Researcher: The target is a DUF937 domain-containing protein from Prolixibacteraceae.

Target sequence: MIDEFLNTIKGELGEKLLSQLNVPSDKLEGLTSTAATTVKEGIAEKLQSGKINDILGLLGQGGASSAFAGSLTNNMIGNFVSKLGLSKEMSGSIATVAVPFIIGKLKDFADRKGKNNAEGLTDLLGDVVKGSLKDKLLGGLGKKLGF

Starting binder: DNYLSDKEFFLLILAYYLVRKLKKNGIDVSKKAQKLRKNSKSREEFLNALIDYSIEVLEEIEKEKKQ

Predicted starting complex, target first:
């Protein structure tokens, strides 16, 4: 799910890096893969620490302006330098484009999945007065994950 | 590597929506989430516990609104 999602958006990020920063096409896979991995690992770290409000700020109102987005930018610069051998200047230019782009796509994905669940959740919240919301949500989740 | 599985990502999206809905109702679960994370053996267990708690609070809110 998340890896397939990130692979889908890497093409669009690559086009953006090529057109805006004239990044050579033979470097795009390394750059887009490193950028996607940086964001995925940053989210996983926040989940590991239980900092749900930091994740909420990234995917919600704060977005690319959040403190978490700033830390992702710094980490991405470091990964470009250490893993790909780029200069700090080039890494900074690429990360400044890549982080808002990836966060925006991730927010759109999360909002779309949550909008679909919110439509069902709105119906289920009406049913909560009459039954258990937890059983309906976890029952559907269990069928998809637990076969 | 700090890997994020498909199962964890799906649970995170669900938890994100529940926590966001609580925040829109004036309830910030961040301190409770930290306690649940500390008491959980895994990220999956943490997400399930946070989802359970968030649903319980949402059910109480909806019950009070209809009274």
């Amino acid at each position: 799910m998340i890896d397939e999602f990130l692979n889908t958006i890497k093409g669009e990020l690559g086009e953006k890096l090529l057109s805006q920063l004239n990044v050579p096409s033979d470097k795009l896979e390394g750059l887009t893969s490193t950028a996607a991995t940086t964001v995925k690992e940053g989210i996983a770290e926040k989940l590991q620490s239980g900092k749900i409000n930091d994740i909420l700020g990234l995917l919600g109102q704060g977005g690319a302006s959040s403190a978490f987005a700033g830390s992702l930018t710094n980490n991405m610069i470091g990964n470009f330098v250490s893993k790909l051998g780029l200069s700090k200047e080039m890494s900074g230019s690429i990360a400044t484009v890549a982080v808002p782009f990836i966060i925006g796509k991730l927010k759109d994905f999360a909002d779309r999945k949550g909008k679909n669940n919110a439509e069902g959740l709105t119906d289920l919240l009406g049913d909560v007065v009459k039954g258990s919301l937890k059983d309906k949500l976890l029952g559907g989740l269990g069928k998809k994950l637990g076969f | 590597d700090n890997y994020l599985s498909d199962k964890e990502f799906f649970l995170l999206i669900l938890a994100y929506y529940l926590v966001r809905k609580l925040k829109k109702n004036g309830i910030d679960v961040s301190k409770k989430a930290q306690k649940l994370r500390k008491n959980s053996k895994s990220r999956e267990e943490f997400l399930n516990a946070l989802i359970d708690y968030s649903i319980e609070v949402l059910e109480e809110i909806e019950k009070e609104k209809k009274q």

Modeller: All structures and outcomes here come from prediction, not measurement.

Researcher: What happens with Leu4 to Met in the binder's opening loop, Leu11 to Met in helix 1 and Arg37 to Tyr in helix 2?

Modeller: This mutant is predicted to diminish binding sharply. Arg37 hydrogen-bonds to the backbone of target Gln48, and losing that may matter, but the mutant has no reliable placement to inspect.

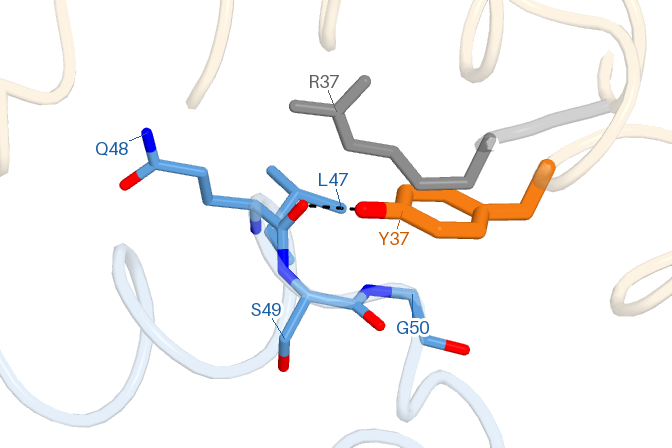
Arg37 to Tyr near target Gln48 and Gly50, with the old side chain gray, the new one orange and target residues blue. The close-ups each come from a single predicted structure, whose polar contacts are dashed; some don't hold up in repeat predictions, and the text doesn't count them.

Researcher: And Tyr17 to Phe, Gln34 to Leu, Arg43 to Glu and Phe46 to Lys, across all three helices?

Modeller: They are predicted to diminish binding greatly, leaving the complex uncertain. Tyr17, Gln34 and Arg43 hydrogen-bond to the target's backbone, while Phe46 rests against target Leu47, probably a poor neighbor for charged lysine.

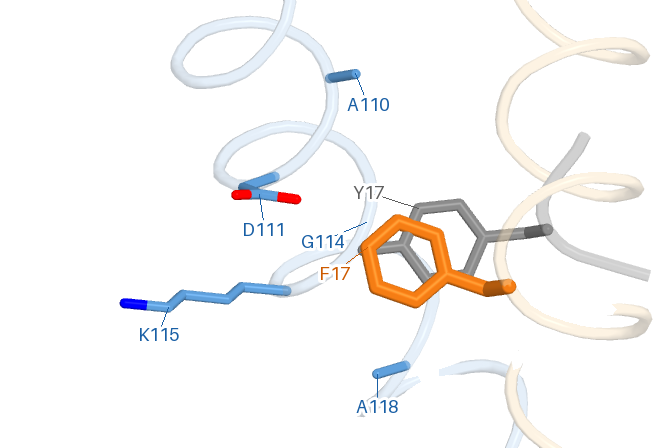
Tyr17 to Phe near target Asp111 and Gly114.

Researcher: What about Phe10 to Lys and Leu12 to Met in helix 1, with Ser30 to Asn in helix 2?

Modeller: This mutant is predicted to boost binding and becomes the current lead. The binder shifts, and Lys10 lies along target Leu124 and Val128 while pairing with Asp127. Flexible Met12 keeps target Ile55 and adds hydrophobic Ile43 and Leu47. Asn30 touches target Asn53 without serine's hydrogen bond. No edit can be credited alone.

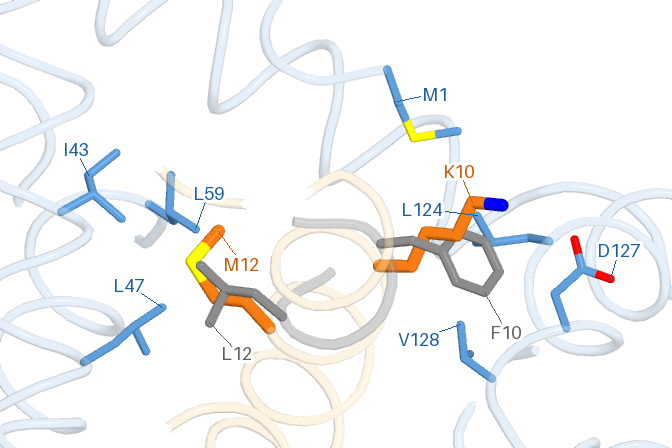
Phe10 to Lys and Leu12 to Met near target Ile43, Leu47, Leu124 and Asp127.

Researcher: How about Lys10 to Ala and Tyr16 to His in helix 1, with Arg43 to Lys and Glu62 to His in helix 3?

Modeller: Predicted binding diminishes steeply, with no dependable pose. The edits remove side chains that form salt bridges with target Asp127 and Lys144, cover Leu56 and Leu59, and hydrogen-bond to Gln48. Any could contribute.

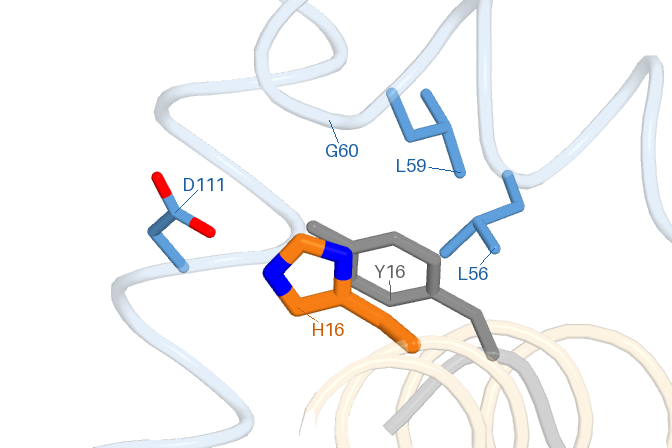
Tyr16 to His, overlaid on the earlier pose, near target Leu56 and Leu59.

Researcher: And Leu11 to Phe, with Asp52 to Asn, Ile55 to Asn and Leu58 to Phe in helix 3?

Modeller: These are predicted to diminish binding severely. Position 11 moves from target Val128 to Leu47, suggesting a rearranged interface. Binder Ile55 lies against target Leu133 and Leu137, whereas polar Asn55 meets target Lys130 instead.

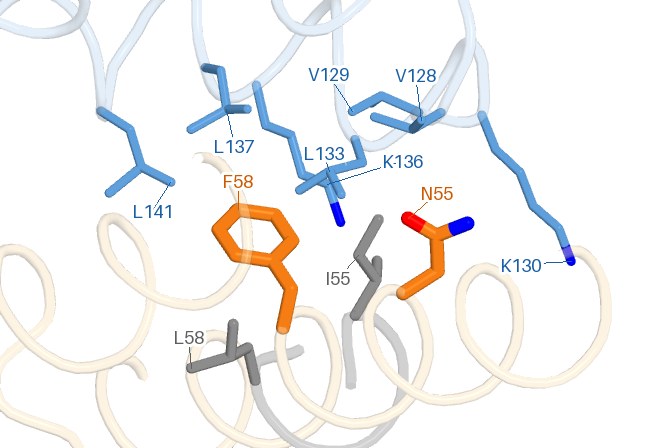
Ile55 to Asn and Leu58 to Phe near target Lys130 and Leu133, with the old binder overlaid on the new pose.

Researcher: What do Tyr3 to Trp and Leu4 to Val in the opening loop do alongside Arg37 to Thr?

Modeller: They are predicted to diminish binding markedly. Thr37 retains the backbone bond to target Gln48, and Trp3 still touches target Lys40. Shorter Val4 loses leucine's packing against target Ile43 and Ala44, one plausible cause.

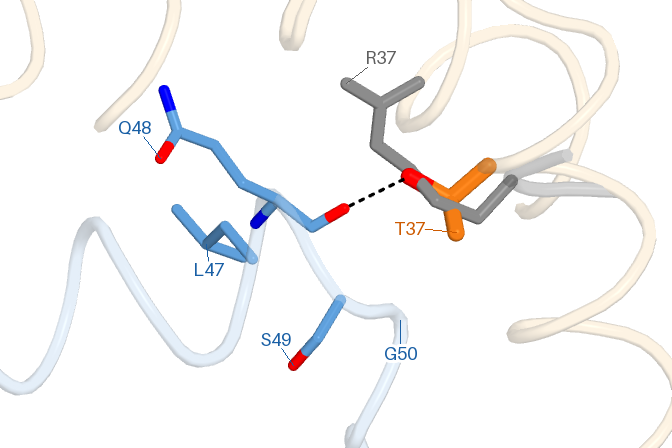
Arg37 to Thr near target Gln48, Ser49 and Gly50.

Researcher: And Met12 to Val with Arg43 to Trp?

Modeller: The pair is predicted to diminish binding sharply, and its placement is unclear. Valine probably lacks methionine's reach toward target Ile43, Leu47 and Ile55. Bulky tryptophan may not fit where arginine bonds to target Gln48.

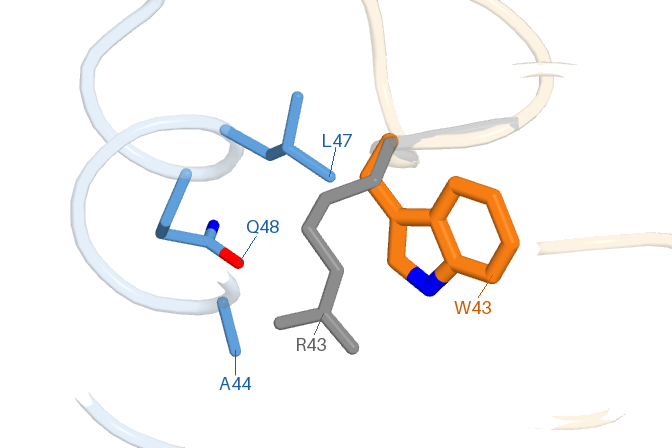
Arg43 to Trp, overlaid on the earlier pose, near target Leu47 and Gln48.

Researcher: What about Asp6 to Tyr and Tyr16 to Ser in helix 1, with Asn30 to Leu and Gln34 to Thr?

Modeller: Binding is predicted to diminish greatly, and no convincing complex emerges. Asp6 hydrogen-bonds to the backbone of target Met1 and Ile2, which tyrosine may not manage. Serine is probably too small to cover target Leu56 and Leu59.

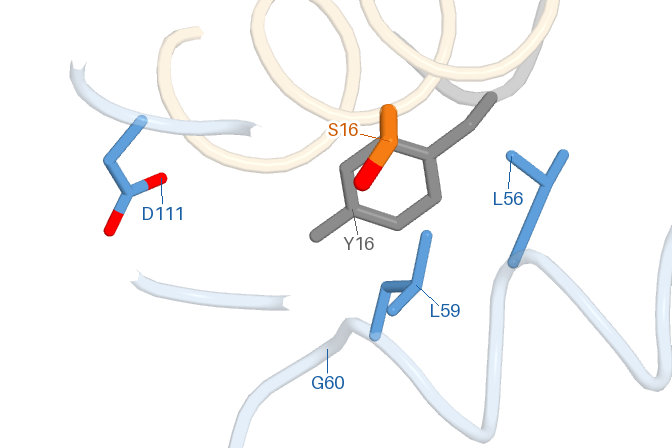
Tyr16 to Ser near target Leu56 and Leu59.

Researcher: And Phe9 to Met, Leu11 to Tyr and Lys21 to Glu in helix 1, with Glu59 to Ala in helix 3?

Modeller: This mutant is predicted to diminish binding. Tyr11 keeps target Val128 and Glu21 gains a salt bridge to target Lys144. However, Met9 loses target Leu106, and Ala59 cannot form the bridge to target Lys136.

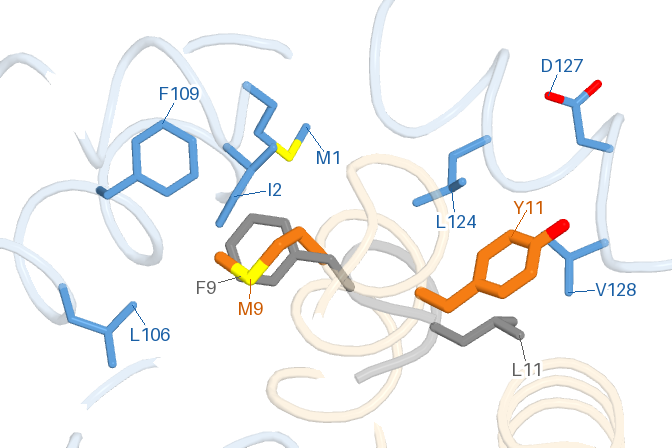
Phe9 to Met and Leu11 to Tyr near target Leu106, Phe109 and Val128.

Researcher: What about just Phe9 to Met and Glu59 to Ala?

Modeller: Those two suffice to diminish predicted binding. Here Met9 keeps target Leu106 but loses Phe109, suggesting the ring spans this hydrophobic patch better. The bridge to target Lys136 also goes, so either edit could be responsible.

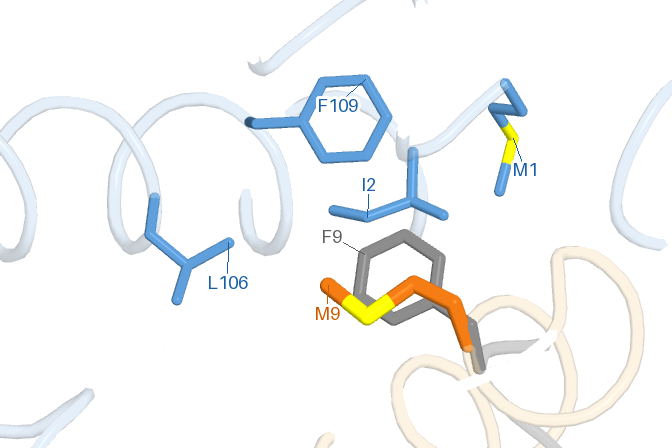
Phe9 to Met near target Leu106 and Phe109.

Researcher: And Asp6 to Ile and Leu18 to Val in helix 1, with Phe46 to Gln and Glu62 to Ser in helix 3?

Modeller: They are predicted to diminish binding severely, with the pose unresolved. Isoleucine's side chain cannot hydrogen-bond to target Met1 and Ile2, and serine has no charge to pair with target Lys144. Both losses may count.

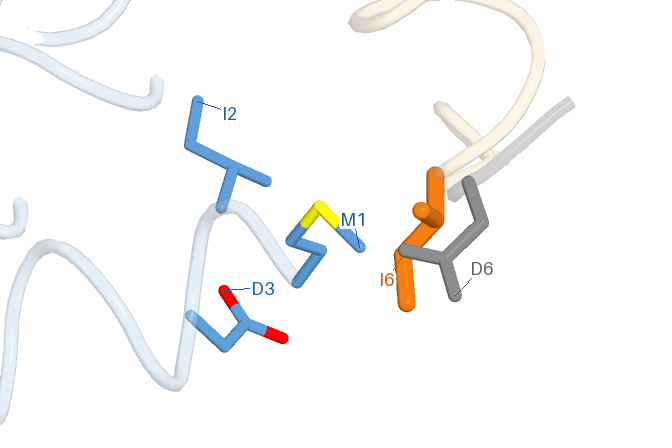
Asp6 to Ile near target Met1, Ile2 and Asp3.

Researcher: How do Leu11 to Ser and Lys23 to Glu, both in helix 1, fare?

Modeller: Predicted binding diminishes. Ser11 still touches target Val128, but Glu23 only grazes target Leu56, which lysine's longer chain rests against. Binder Arg20 also loses its salt bridge to target Asp111.

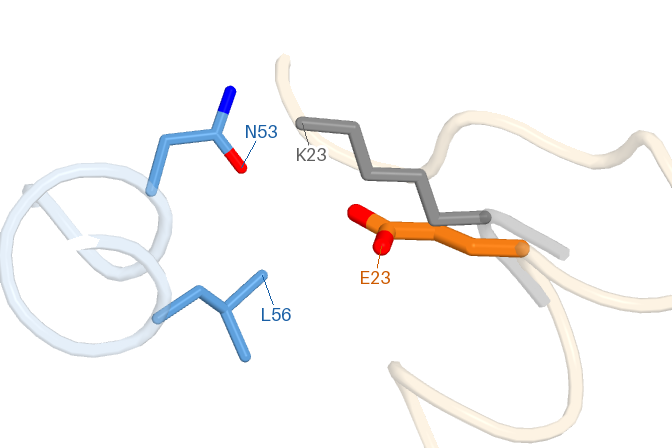
Lys23 to Glu near target Asn53 and Leu56.

Researcher: And the loop edits Ser5 to Ile and Asp28 to Gly?

Modeller: They are predicted to diminish binding steeply. Ile5 gains contact with target Met1 while binder Phe9 and Lys10 lose it, perhaps through crowding. Gly28 gives up aspartate's hydrogen bond to target Asn53.

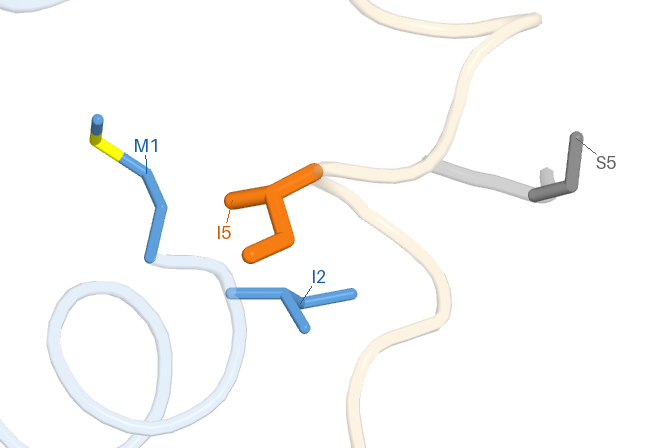
Ser5 to Ile near target Met1 and Ile2, with the old binder overlaid on the new pose.

Researcher: What about Leu4 to Lys, Ile13 to Gln and Asp28 to Ser?

Modeller: This mutant is predicted to diminish binding greatly and cannot be placed reliably. Leu4 meets target Ile43 and Ala44, and Ile13 in helix 1 meets target Phe109. Polar replacements probably suit these nonpolar surfaces poorly.

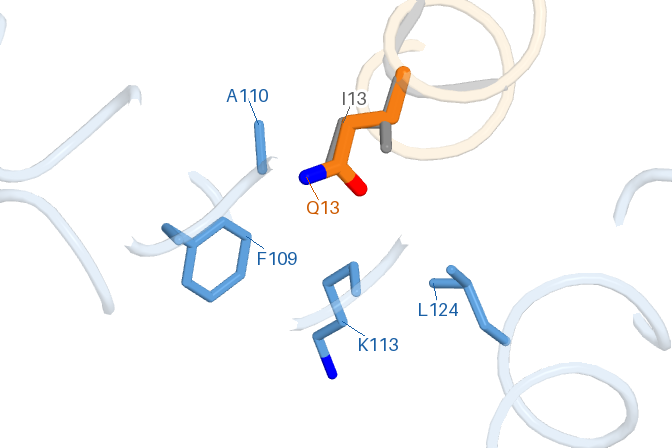
Ile13 to Gln, overlaid on the earlier pose, near target Phe109 and Lys113.

Researcher: And Leu18 to Arg, Arg37 to Ile and Leu58 to Met, one per helix?

Modeller: Together they are predicted to diminish binding. Arg18 gains a backbone bond to target Leu145, but Met58 loses contact with that residue. Ile37 stays against target Gln48 without arginine's hydrogen bond, and binder Arg20 loses its bridge to target Asp111.

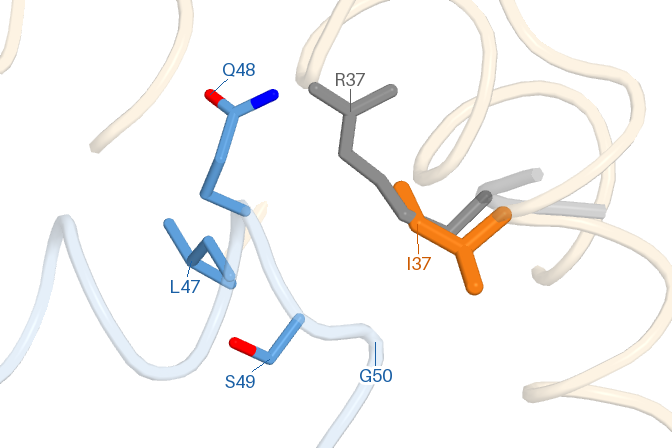
Arg37 to Ile near target Gln48, Ser49 and Gly50.

Researcher: How about Asn2 to Phe in the opening loop, with Arg37 to Lys?

Modeller: Binding is predicted to diminish. Lys37 preserves the charge and packing but not the backbone bond to target Gln48. Phe2 puts a nonpolar ring against target Glu41 and Glu45, possibly a poor match.

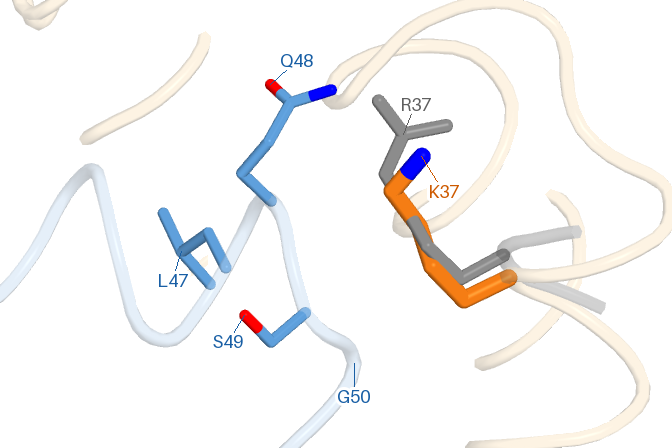
Arg37 to Lys near target Gln48 and Gly50.

Researcher: And Asn2 to Lys, Leu14 to Ser, Gln34 to His and Glu62 to Arg?

Modeller: These are predicted to boost binding, and all four enter the current lead. Lys2 reaches target Glu41, a plausible charge match, and His34 settles against target Lys51, which glutamine only brushes. Ser14 in helix 1 loses target Leu137, and Arg62 forfeits the bridge to target Lys144, so some edits may not help.

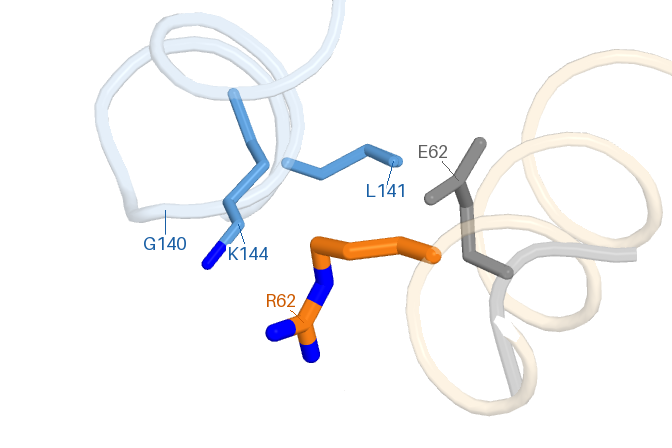
Glu62 to Arg near target Leu141 and Lys144.

Researcher: What about Lys7 to Phe and Tyr17 to Phe in helix 1, with Arg43 to Pro?

Modeller: They are predicted to diminish binding sharply. Phe7 loses target Val128, and Phe17 lacks the hydroxyl for bonding to target Gly114's backbone. Pro43 loses target Gln48 and may also distort helix 3.

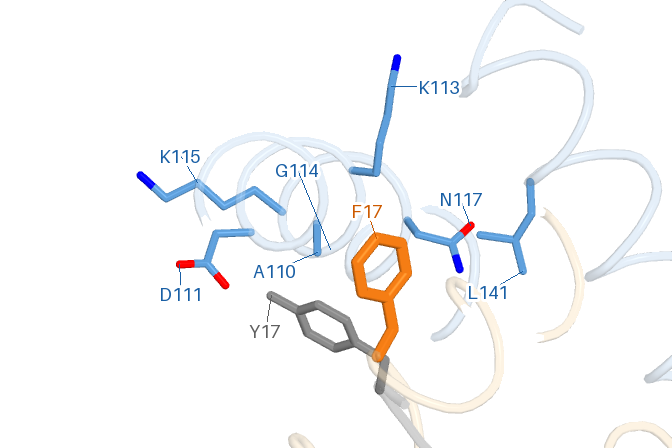
Tyr17 to Phe near target Gly114 and Lys115.

Researcher: And Tyr17 to Ile with Arg62 to Glu?

Modeller: This mutant is predicted to boost binding and becomes the current lead. Ile17 trades the bond to target Gly114 for packing against target Lys113 and Leu121, so that bond appears dispensable. Restored Glu62 may suit target Lys144 better than arginine does, although no salt bridge appears. Their contributions cannot be separated.

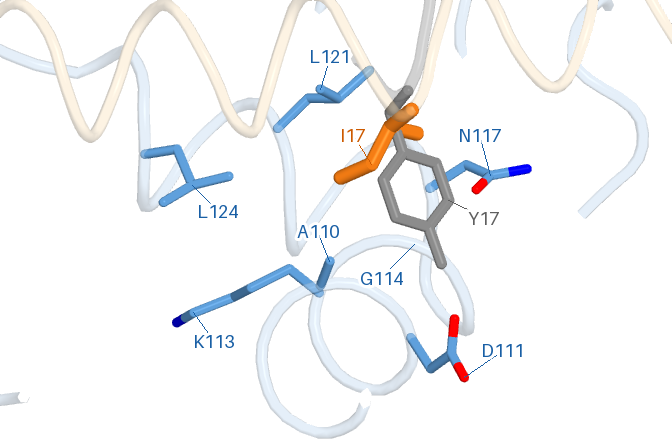
Tyr17 to Ile near target Lys113, Gly114 and Leu121.

Researcher: Which design is best overall?

Modeller: That one, which is predicted to boost binding greatly over the start. It carries Asn2 to Lys, Phe10 to Lys, Leu12 to Met, Leu14 to Ser, Tyr17 to Ile, Ser30 to Asn and Gln34 to His.

Final binder: DKYLSDKEFKLMISAYILVRKLKKNGIDVNKKAHKLRKNSKSREEFLNALIDYSIEVLEEIEKEKKQ

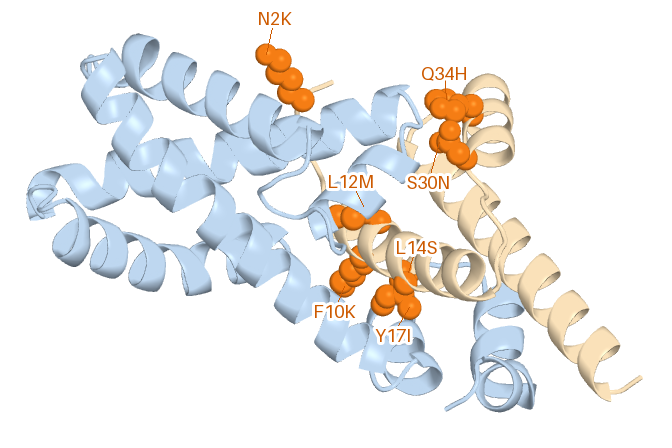
The final complex, with the target pale blue, the binder pale orange and side chains that differ from the start as orange spheres.

Researcher: What does this target want from a binder?

Modeller: The predictions favor a hydrophobic face on helix 1. That means an aromatic ring at position 9 for target Leu106 and Phe109, a long nonpolar chain at 12 for target Ile43, Leu47 and Ile55, and tyrosine at 16 for target Leu56 and Leu59. Aliphatic side chains at binder positions 4, 13, 17 and 55 extend the packing.

Around that face, they favor polar partners: Asp6 and Arg37 for the target's backbone, Arg20 for target Asp111 and Arg43 for target Gln48. The best design also has lysines at 2 and 10, beside target Glu41 and Leu124 respectively.

They argue against shrinking positions 4, 12 or 16, making 4, 13 or 55 polar, or replacing Asp6, Phe9, Arg37 or Arg43. Since every mutant combines edits, each preference remains an inference.